The target is a universal stress protein from Blastocatellia, possibly just one domain of it: MRIIIAIDGSEFSDAAVAKYCSAFAGKYDEVKILTVVEPMTHIVGAPFGVVDEYYNTYIREARNEAAGNLDKARSMLSDCLKGDQNITTELAVGSPAQAVVETAAEWNADLIVMGSHGRGFWQRVYLGSVSNSVVHNAPCSVLVVRGQGLGPTTLEQNQ

The starting design is a 65-residue minibinder: SYEEALRVLQRLVEEMKRIPPSDKAAVRAQLRKFEAQYERYKDVMNSELRRASQDFILMVRRVAQ

Folding the sequences together gives this model.
């Protein structure tokens, strides 16, 4: 099975990694850990123009953070997986939901694993904008993992 | 007006370019000026200027960390 695990370094993406390992991992899975860096293209042209020191600093720091998040997730999987899984990492630049959907299509993924929310989670929203868009547009099954910030007591009482 | 908002925000961006990204206090001070003018003019902006301003704020916040 070809599995994409989409991460952004949040507690929600950490929960997604852990859930895949504990409940869904296949012995011979091919796992791609994917993270996406937004290029902030609106500032590259009009009305402000000019790529400069600030943009270069931003993109370098964003790529470095993304690389660190990939390393952490790979280490989490290596520590908990027991089979012969093949783990790779990928850093994409672009719109998060679109990059996840496009990578899944191009790689012929069987499953996308992701957190329900990302960085900047606000408790009133049951799905973040990225996970909602991936669910609507994905070319394969999507596993959305809820984080500990949405405790069982809150969810059970609302059912 | 839109033209006034564009001119003010463009000027603040040009001033930011003269501040080294390493001078965090100066970067933060300039960011606050930009944010104040963004809020002042938000309702007269078109979508292009609003998006570019939001991206600029987010970028500079990360640089200022």
């Amino acid at each position: 099975m070809r599995i994409i695990i989409a991460i952004d370094g949040s507690e929600f993406s950490d929960a997604a990694v852990a859930k895949y390992c504990s409940a869904f991992a296949g012995k011979y899975d091919e796992v791609k850990i994917l993270t996406v860096v937004e290029p902030m293209t609106h500032i590259v042209g009009a009305p402000f123009g000019v790529v400069d020191e600030y943009y270069n600093t931003y993109i370098r720091e964003a790529r470095n953070e993304a690389a660190g998040n990939l390393d952490k997730a790979r280490s989490m999987l290596s520590d908990c997986l027991k089979g012969d899984q093949n783990i790779t990492t990928e850093l994409a630049v672009g719109s998060p939901a679109q990059a996840v959907v496009e990578t899944a299509a191009e790689w012929n993924a069987d499953l996308i694993v992701m957190g329900s929310h990302g960085r900047g989670f606000w408790q009133r929203v049951y799905l973040g904008s990225v996970s909602n868009s991936v669910v609507h547009n994905a070319p394969c099954s999507v596993l959305v993992v809820r984080g500990q910030g949405l405790g069982p007591t809150t969810l059970e009482q609302n059912q | 007006s839109y033209e006034e908002a564009l001119r003010v925000l463009q000027r603040l961006v040009e001033e930011m370019k003269r501040i080294p990204p390493s001078d965090k206090a100066a970067v933060r001070a300039q960011l606050r000026k930009f944010e104040a003018q963004y809020e002042r003019y938000k309702d007269v902006m078109n979508s292009e200027l609003r998006r570019a301003s939001q991206d600029f704020i987010l970028m500079v916040r990360r640089v200022a960390q």

The site includes the target's stretch from M40 to E65, with P47 and F48 in a loop and Y54 and Y58 on a helix, along with residues between R119 and R124. The binder meets it mainly through its first and third helices. Every structure and outcome here is computed, with nothing measured in an assay. Each round modifies the incumbent, the best design so far.

We begin with E48R and M59Q, and the short version is that predicted binding is much worse. Binder E48 only grazes target A46, while M59, on the third helix, nestles against the target's I43, Y54, Y55 and Y58. The variant has no reliable pose. A polar amide plausibly suits that hydrophobic patch poorly, but the charge reversal could also be responsible. We keep the starting design.

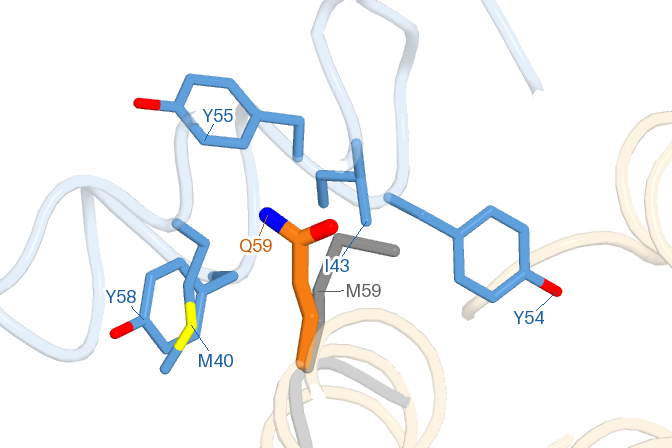
M59Q laid onto the earlier pose near target I43, Y54, Y55 and Y58, with the old side chain gray, the new one orange and target residues blue. Each close-up shows one of several predicted models, with close polar atoms joined by dashes; the text goes by what most predictions agree on, which may be fewer bonds.

Next comes R62F, predicted to enhance affinity. The binder's arginine touches target Y58 and forms a salt bridge with E65, but sits near the like-charged R119. Phenylalanine lies against the target's Y58, E61, A62, E65 and R119. Broader packing and relief from repulsion seem to outweigh the lost bridge, and F62 is carried forward.

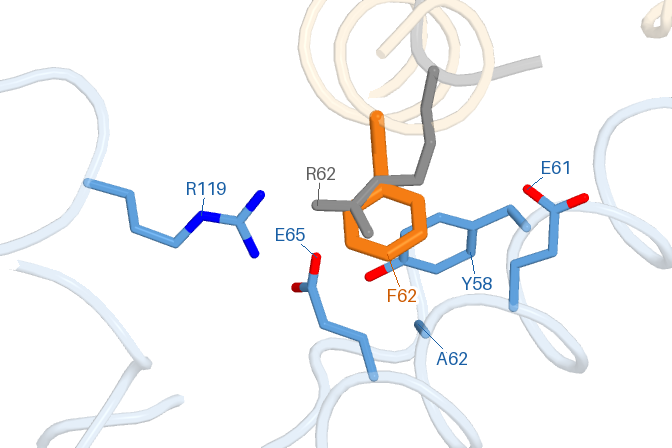
R62F with target Y58, E61, A62, E65 and R119.

With V63T, predicted binding goes down. The binder's valine touches target Y54, T57 and Y58, and threonine lets go of Y58. The two are similar in size, so trading a methyl for a hydroxyl probably costs hydrophobic contact. Valine stays.

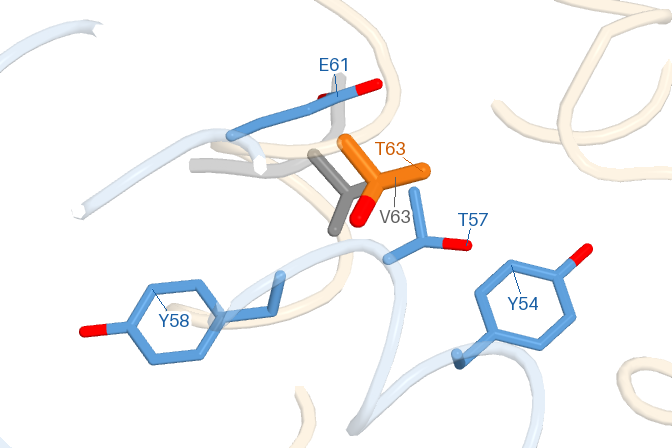
V63T with target Y54, T57, Y58 and E61.

After S53N and F62L, we expect a large loss in affinity. The binder's asparagine rests on target F48, which serine hardly reaches, but leucine gives up the ring's contacts with target E65 and R119. Binder Q10 also loses its hydrogen bond to the target's P47 backbone. Either change could be responsible, and neither is kept.

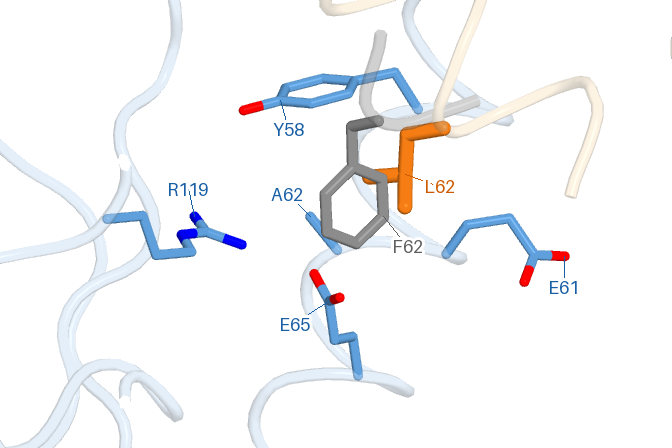
F62L with target Y58, E61, A62, E65 and R119.

For M16I, on the first helix, the forecast is no real change. Both side chains lean on target Y54, and the binder's backbone keeps its hydrogen bond to that tyrosine, which may explain the tolerance. The incumbent stands.

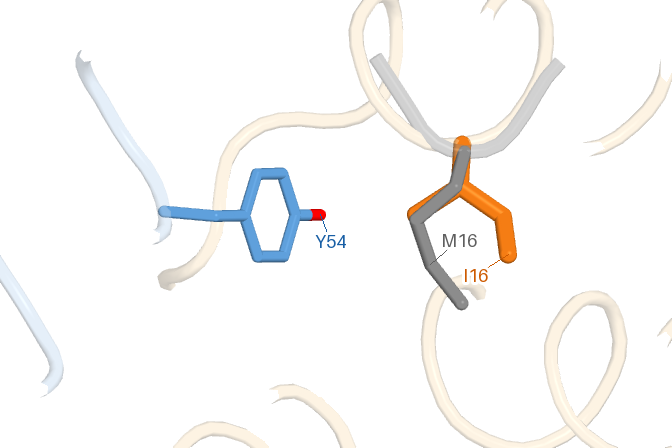
M16I beside target Y54.

The pair F34L and L58F is modelled as affinity-neutral. On the binder's second helix, leucine 34 loses the ring's contact with target F48. On the third, phenylalanine 58 keeps target M40 and adds Y58. A loss and a gain may cancel, though we cannot separate them, and neither change is adopted.

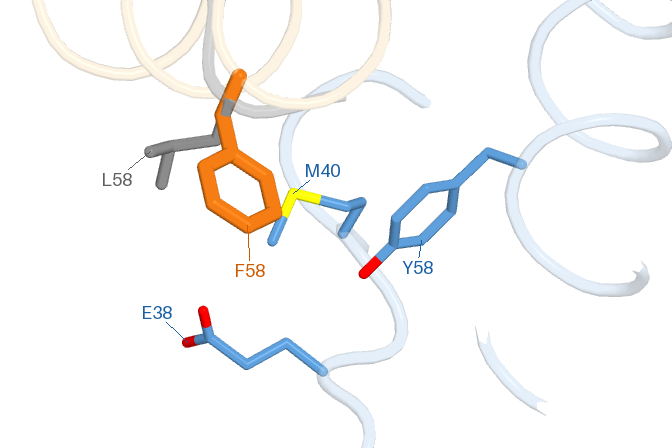
L58F with target E38, M40 and Y58.

With M16Q and Q65H, computed binding goes up. Glutamine 16 preserves methionine's contacts with target Y54. At the binder's tip, Q65 merely brushes target E65 and R119, whereas histidine hydrogen-bonds to E65 and rests against W122. Binder D55 also gains a hydrogen bond to the target's T41 backbone. Histidine's new contacts are suggestive, but the credit belongs to the pair, and both join the incumbent.

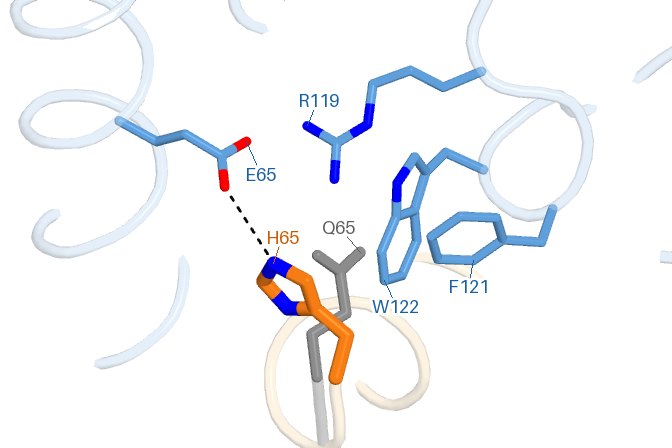
Q65H with target E65, R119, F121 and W122.

Now L58F returns alone, and is expected to lose affinity. In this incumbent, binder L58 touches target M40, W122 and R124. The ring keeps M40 but exchanges the other two for target Y58, and the bond from binder D55 to target T41 disappears. Leucine apparently has more to lose here than in the earlier background, and it stays.

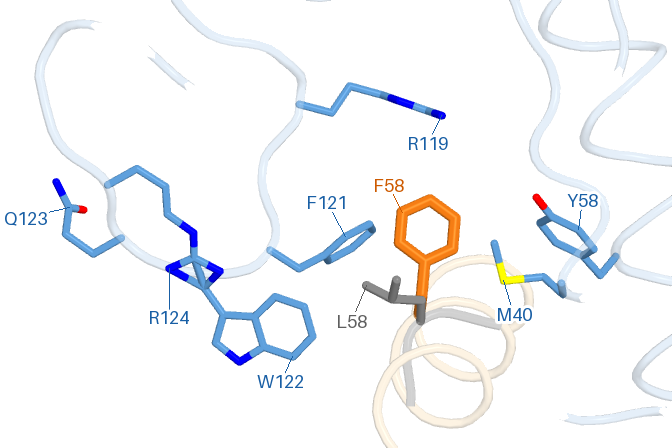
L58F with target M40, Y58, R119, W122 and R124.

The verdict on P21K is that predicted binding is much weaker. This proline, in the loop after the binder's first helix, sits against target E53, Y54 and T57. Lysine loses E53 despite their opposite charges, and binder Q16, I19 and V27 lose interactions with target Y54. Proline's rigidity probably shapes the loop around that tyrosine, and we retain it.

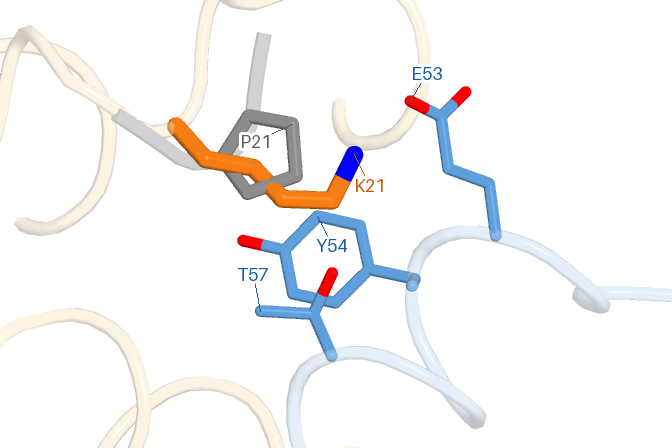
P21K with target E53, Y54 and T57.

V63I is an affinity-enhancing change in the model. The binder's isoleucine touches the same target residues as valine: Y54, T57 and Y58. The contacts alone don't explain the gain, though an extra carbon may fill the space better, consistent with threonine's loss. I63 goes forward.

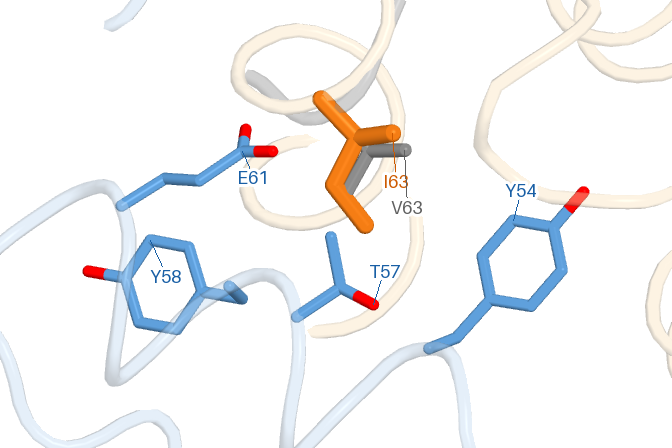
V63I with target Y54, T57, Y58 and E61.

With L58E and F62Y, predicted binding falls. The binder's tyrosine keeps the ring's packing and adds hydrogen bonds to target E65 and the backbone of E61 and A62. Glutamate, however, holds only target M40, abandoning leucine's contacts with W122, Q123 and R124, and binder D55 loses its salt bridge to R124. The lost packing may outweigh the new bonds, but tyrosine is not tested alone. Both are dropped.

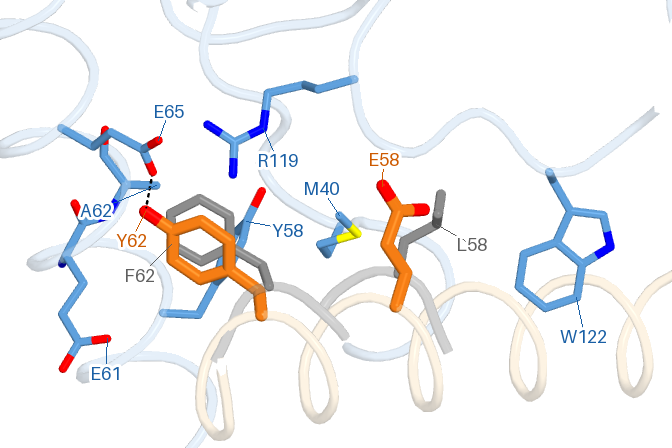
F62Y and L58E with target M40, Y58, E61, A62, E65 and W122.

After R61Y, the binder is expected to fall below the incumbent in affinity. Its arginine hydrogen-bonds to the backbone of target F121 and lies along W122, while tyrosine only rests on F121. Binder H65 also loses target E65 and W122. A long, flexible hydrogen-bond donor seems to suit this spot better, so arginine remains.

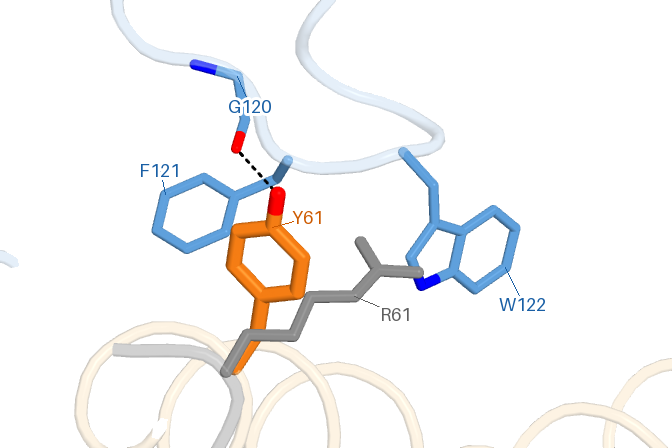
R61Y with target G120, F121 and W122.

For A52P, the short answer is that modelled binding is far worse. The binder's alanine tucks against target P47 and F48, and with proline no dependable pose emerges. Proline lacks the backbone NH that a helix needs, so it probably distorts the third helix. We keep alanine.

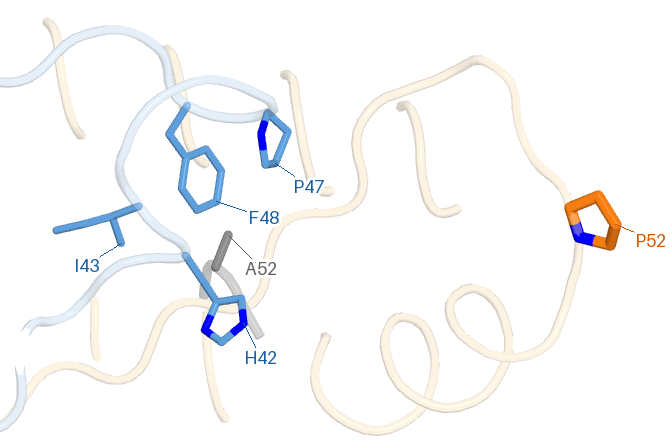
A52P laid onto the earlier pose, with target H42, I43, P47 and F48.

R51Y comes out as neutral for predicted affinity. Either binder side chain lies against target H42, suggesting that this contact does not depend on charge. The incumbent is unchanged.

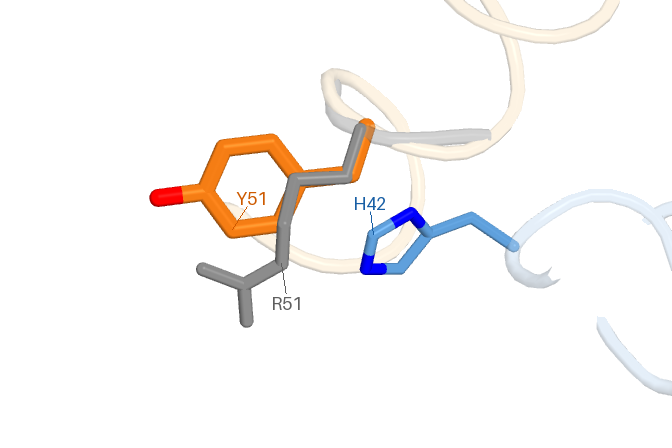
R51Y beside target H42.

With E48I, computed binding drops sharply. The binder's glutamate touches target P47, and the isoleucine variant cannot be placed with confidence. That modest contact does not explain so large an effect. The opening round also replaced E48 and lost the pose, so M59Q need not have been the cause there. Glutamate stays.

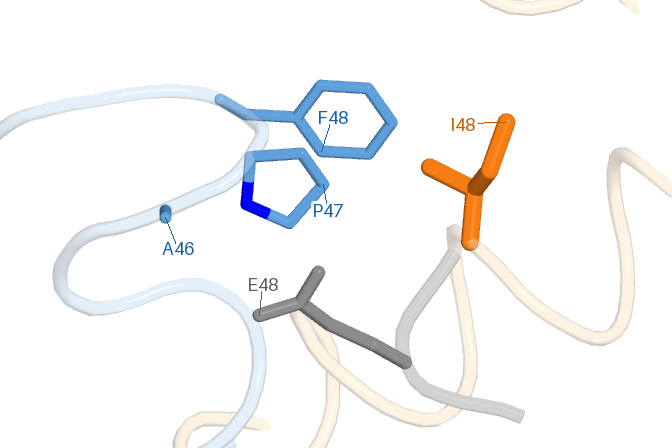
E48I laid onto the earlier pose, with target A46, P47 and F48.

After F62V, we predict a large loss in affinity. The binder's valine still touches target Y58, E61 and A62, but falls short of E65, as leucine did. Binder V27 also loses target Y54. The ring's reach appears to matter, and valine is a poorer helix former too. F62 is retained.

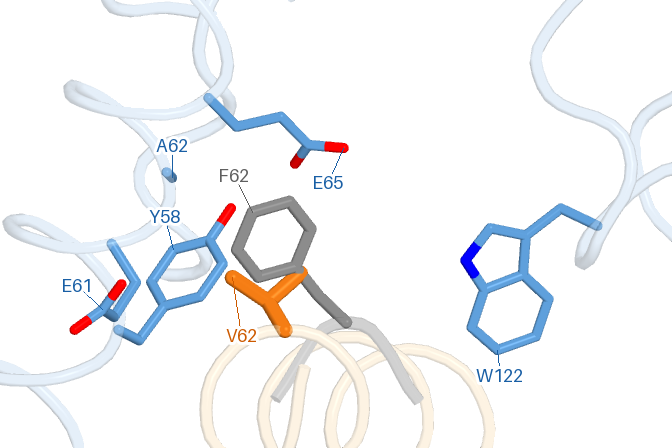
F62V with target Y58, E61, A62, E65 and W122.

For D55V, the upshot is that predicted binding is much weaker. The binder's aspartate touches target M40, H42 and I43, hydrogen-bonds to the H42 side chain and the backbone of T41 and H42, and forms a salt bridge with R124. Valine can make none of those bonds and keeps only M40. Binder L58 also loses target W122 and R124, so the aspartate, which we keep, may organize this whole corner.

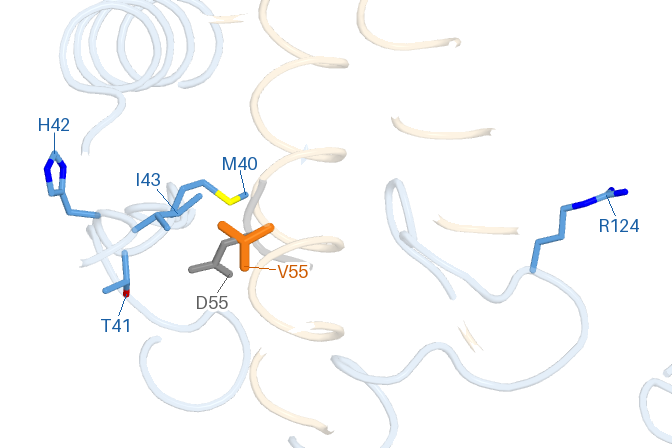
D55V with target M40, T41, H42, I43 and R124.

S53L is modelled as affinity-reducing. The binder's leucine reaches target F48, which serine only skims, but binder L9 and F34 lose their contacts with that ring. The added bulk seems to displace existing packing, and asparagine here was also part of a losing pair. Serine stays.

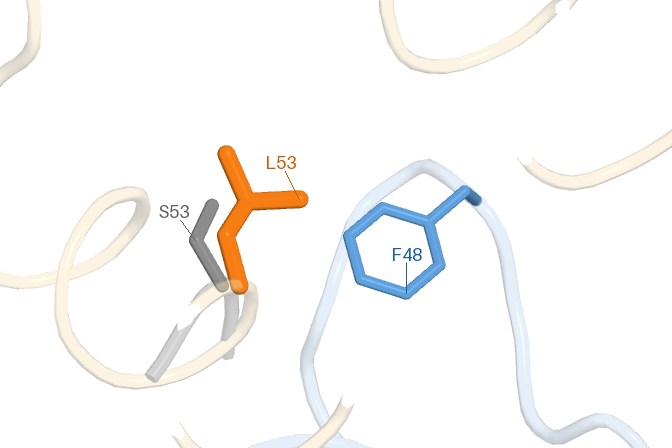
S53L beside target F48.

The best design overall carries M16Q, R62F, V63I and Q65H, has a confidently modelled interface, and is predicted to bind far better than the start: SYEEALRVLQRLVEEQKRIPPSDKAAVRAQLRKFEAQYERYKDVMNSELRRASQDFILMVRFIAH

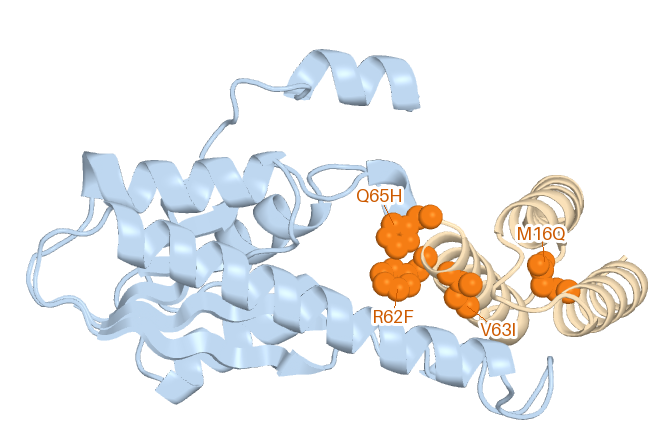
The final complex, with the target pale blue, the binder pale orange and side chains that differ from the start as orange spheres.

So what does this target want? Along its Y54 to E65 helix, the predictions favor an aromatic ring at binder position 62, isoleucine at 63 and proline at 21. Binder M59 also packs there, though it was never changed alone. Toward the target's M40 to H42 and F121 to R124 segments, they favor aspartate at binder 55, leucine at 58 and arginine at 61, with histidine at 65 supported only alongside glutamine at 16. Around target P47 and F48, they favor keeping the binder's E48 and the small A52 and S53, alongside its hydrophobic L9, V13, F34 and L49. Binder positions 16 and 51 look tolerant.

The predictions argue against shrinking the ring at 62, making 63 polar, replacing the carboxylates at 48 or 55 with hydrophobic groups, crowding the target's F48, and either putting proline into the third helix or taking it out of the loop.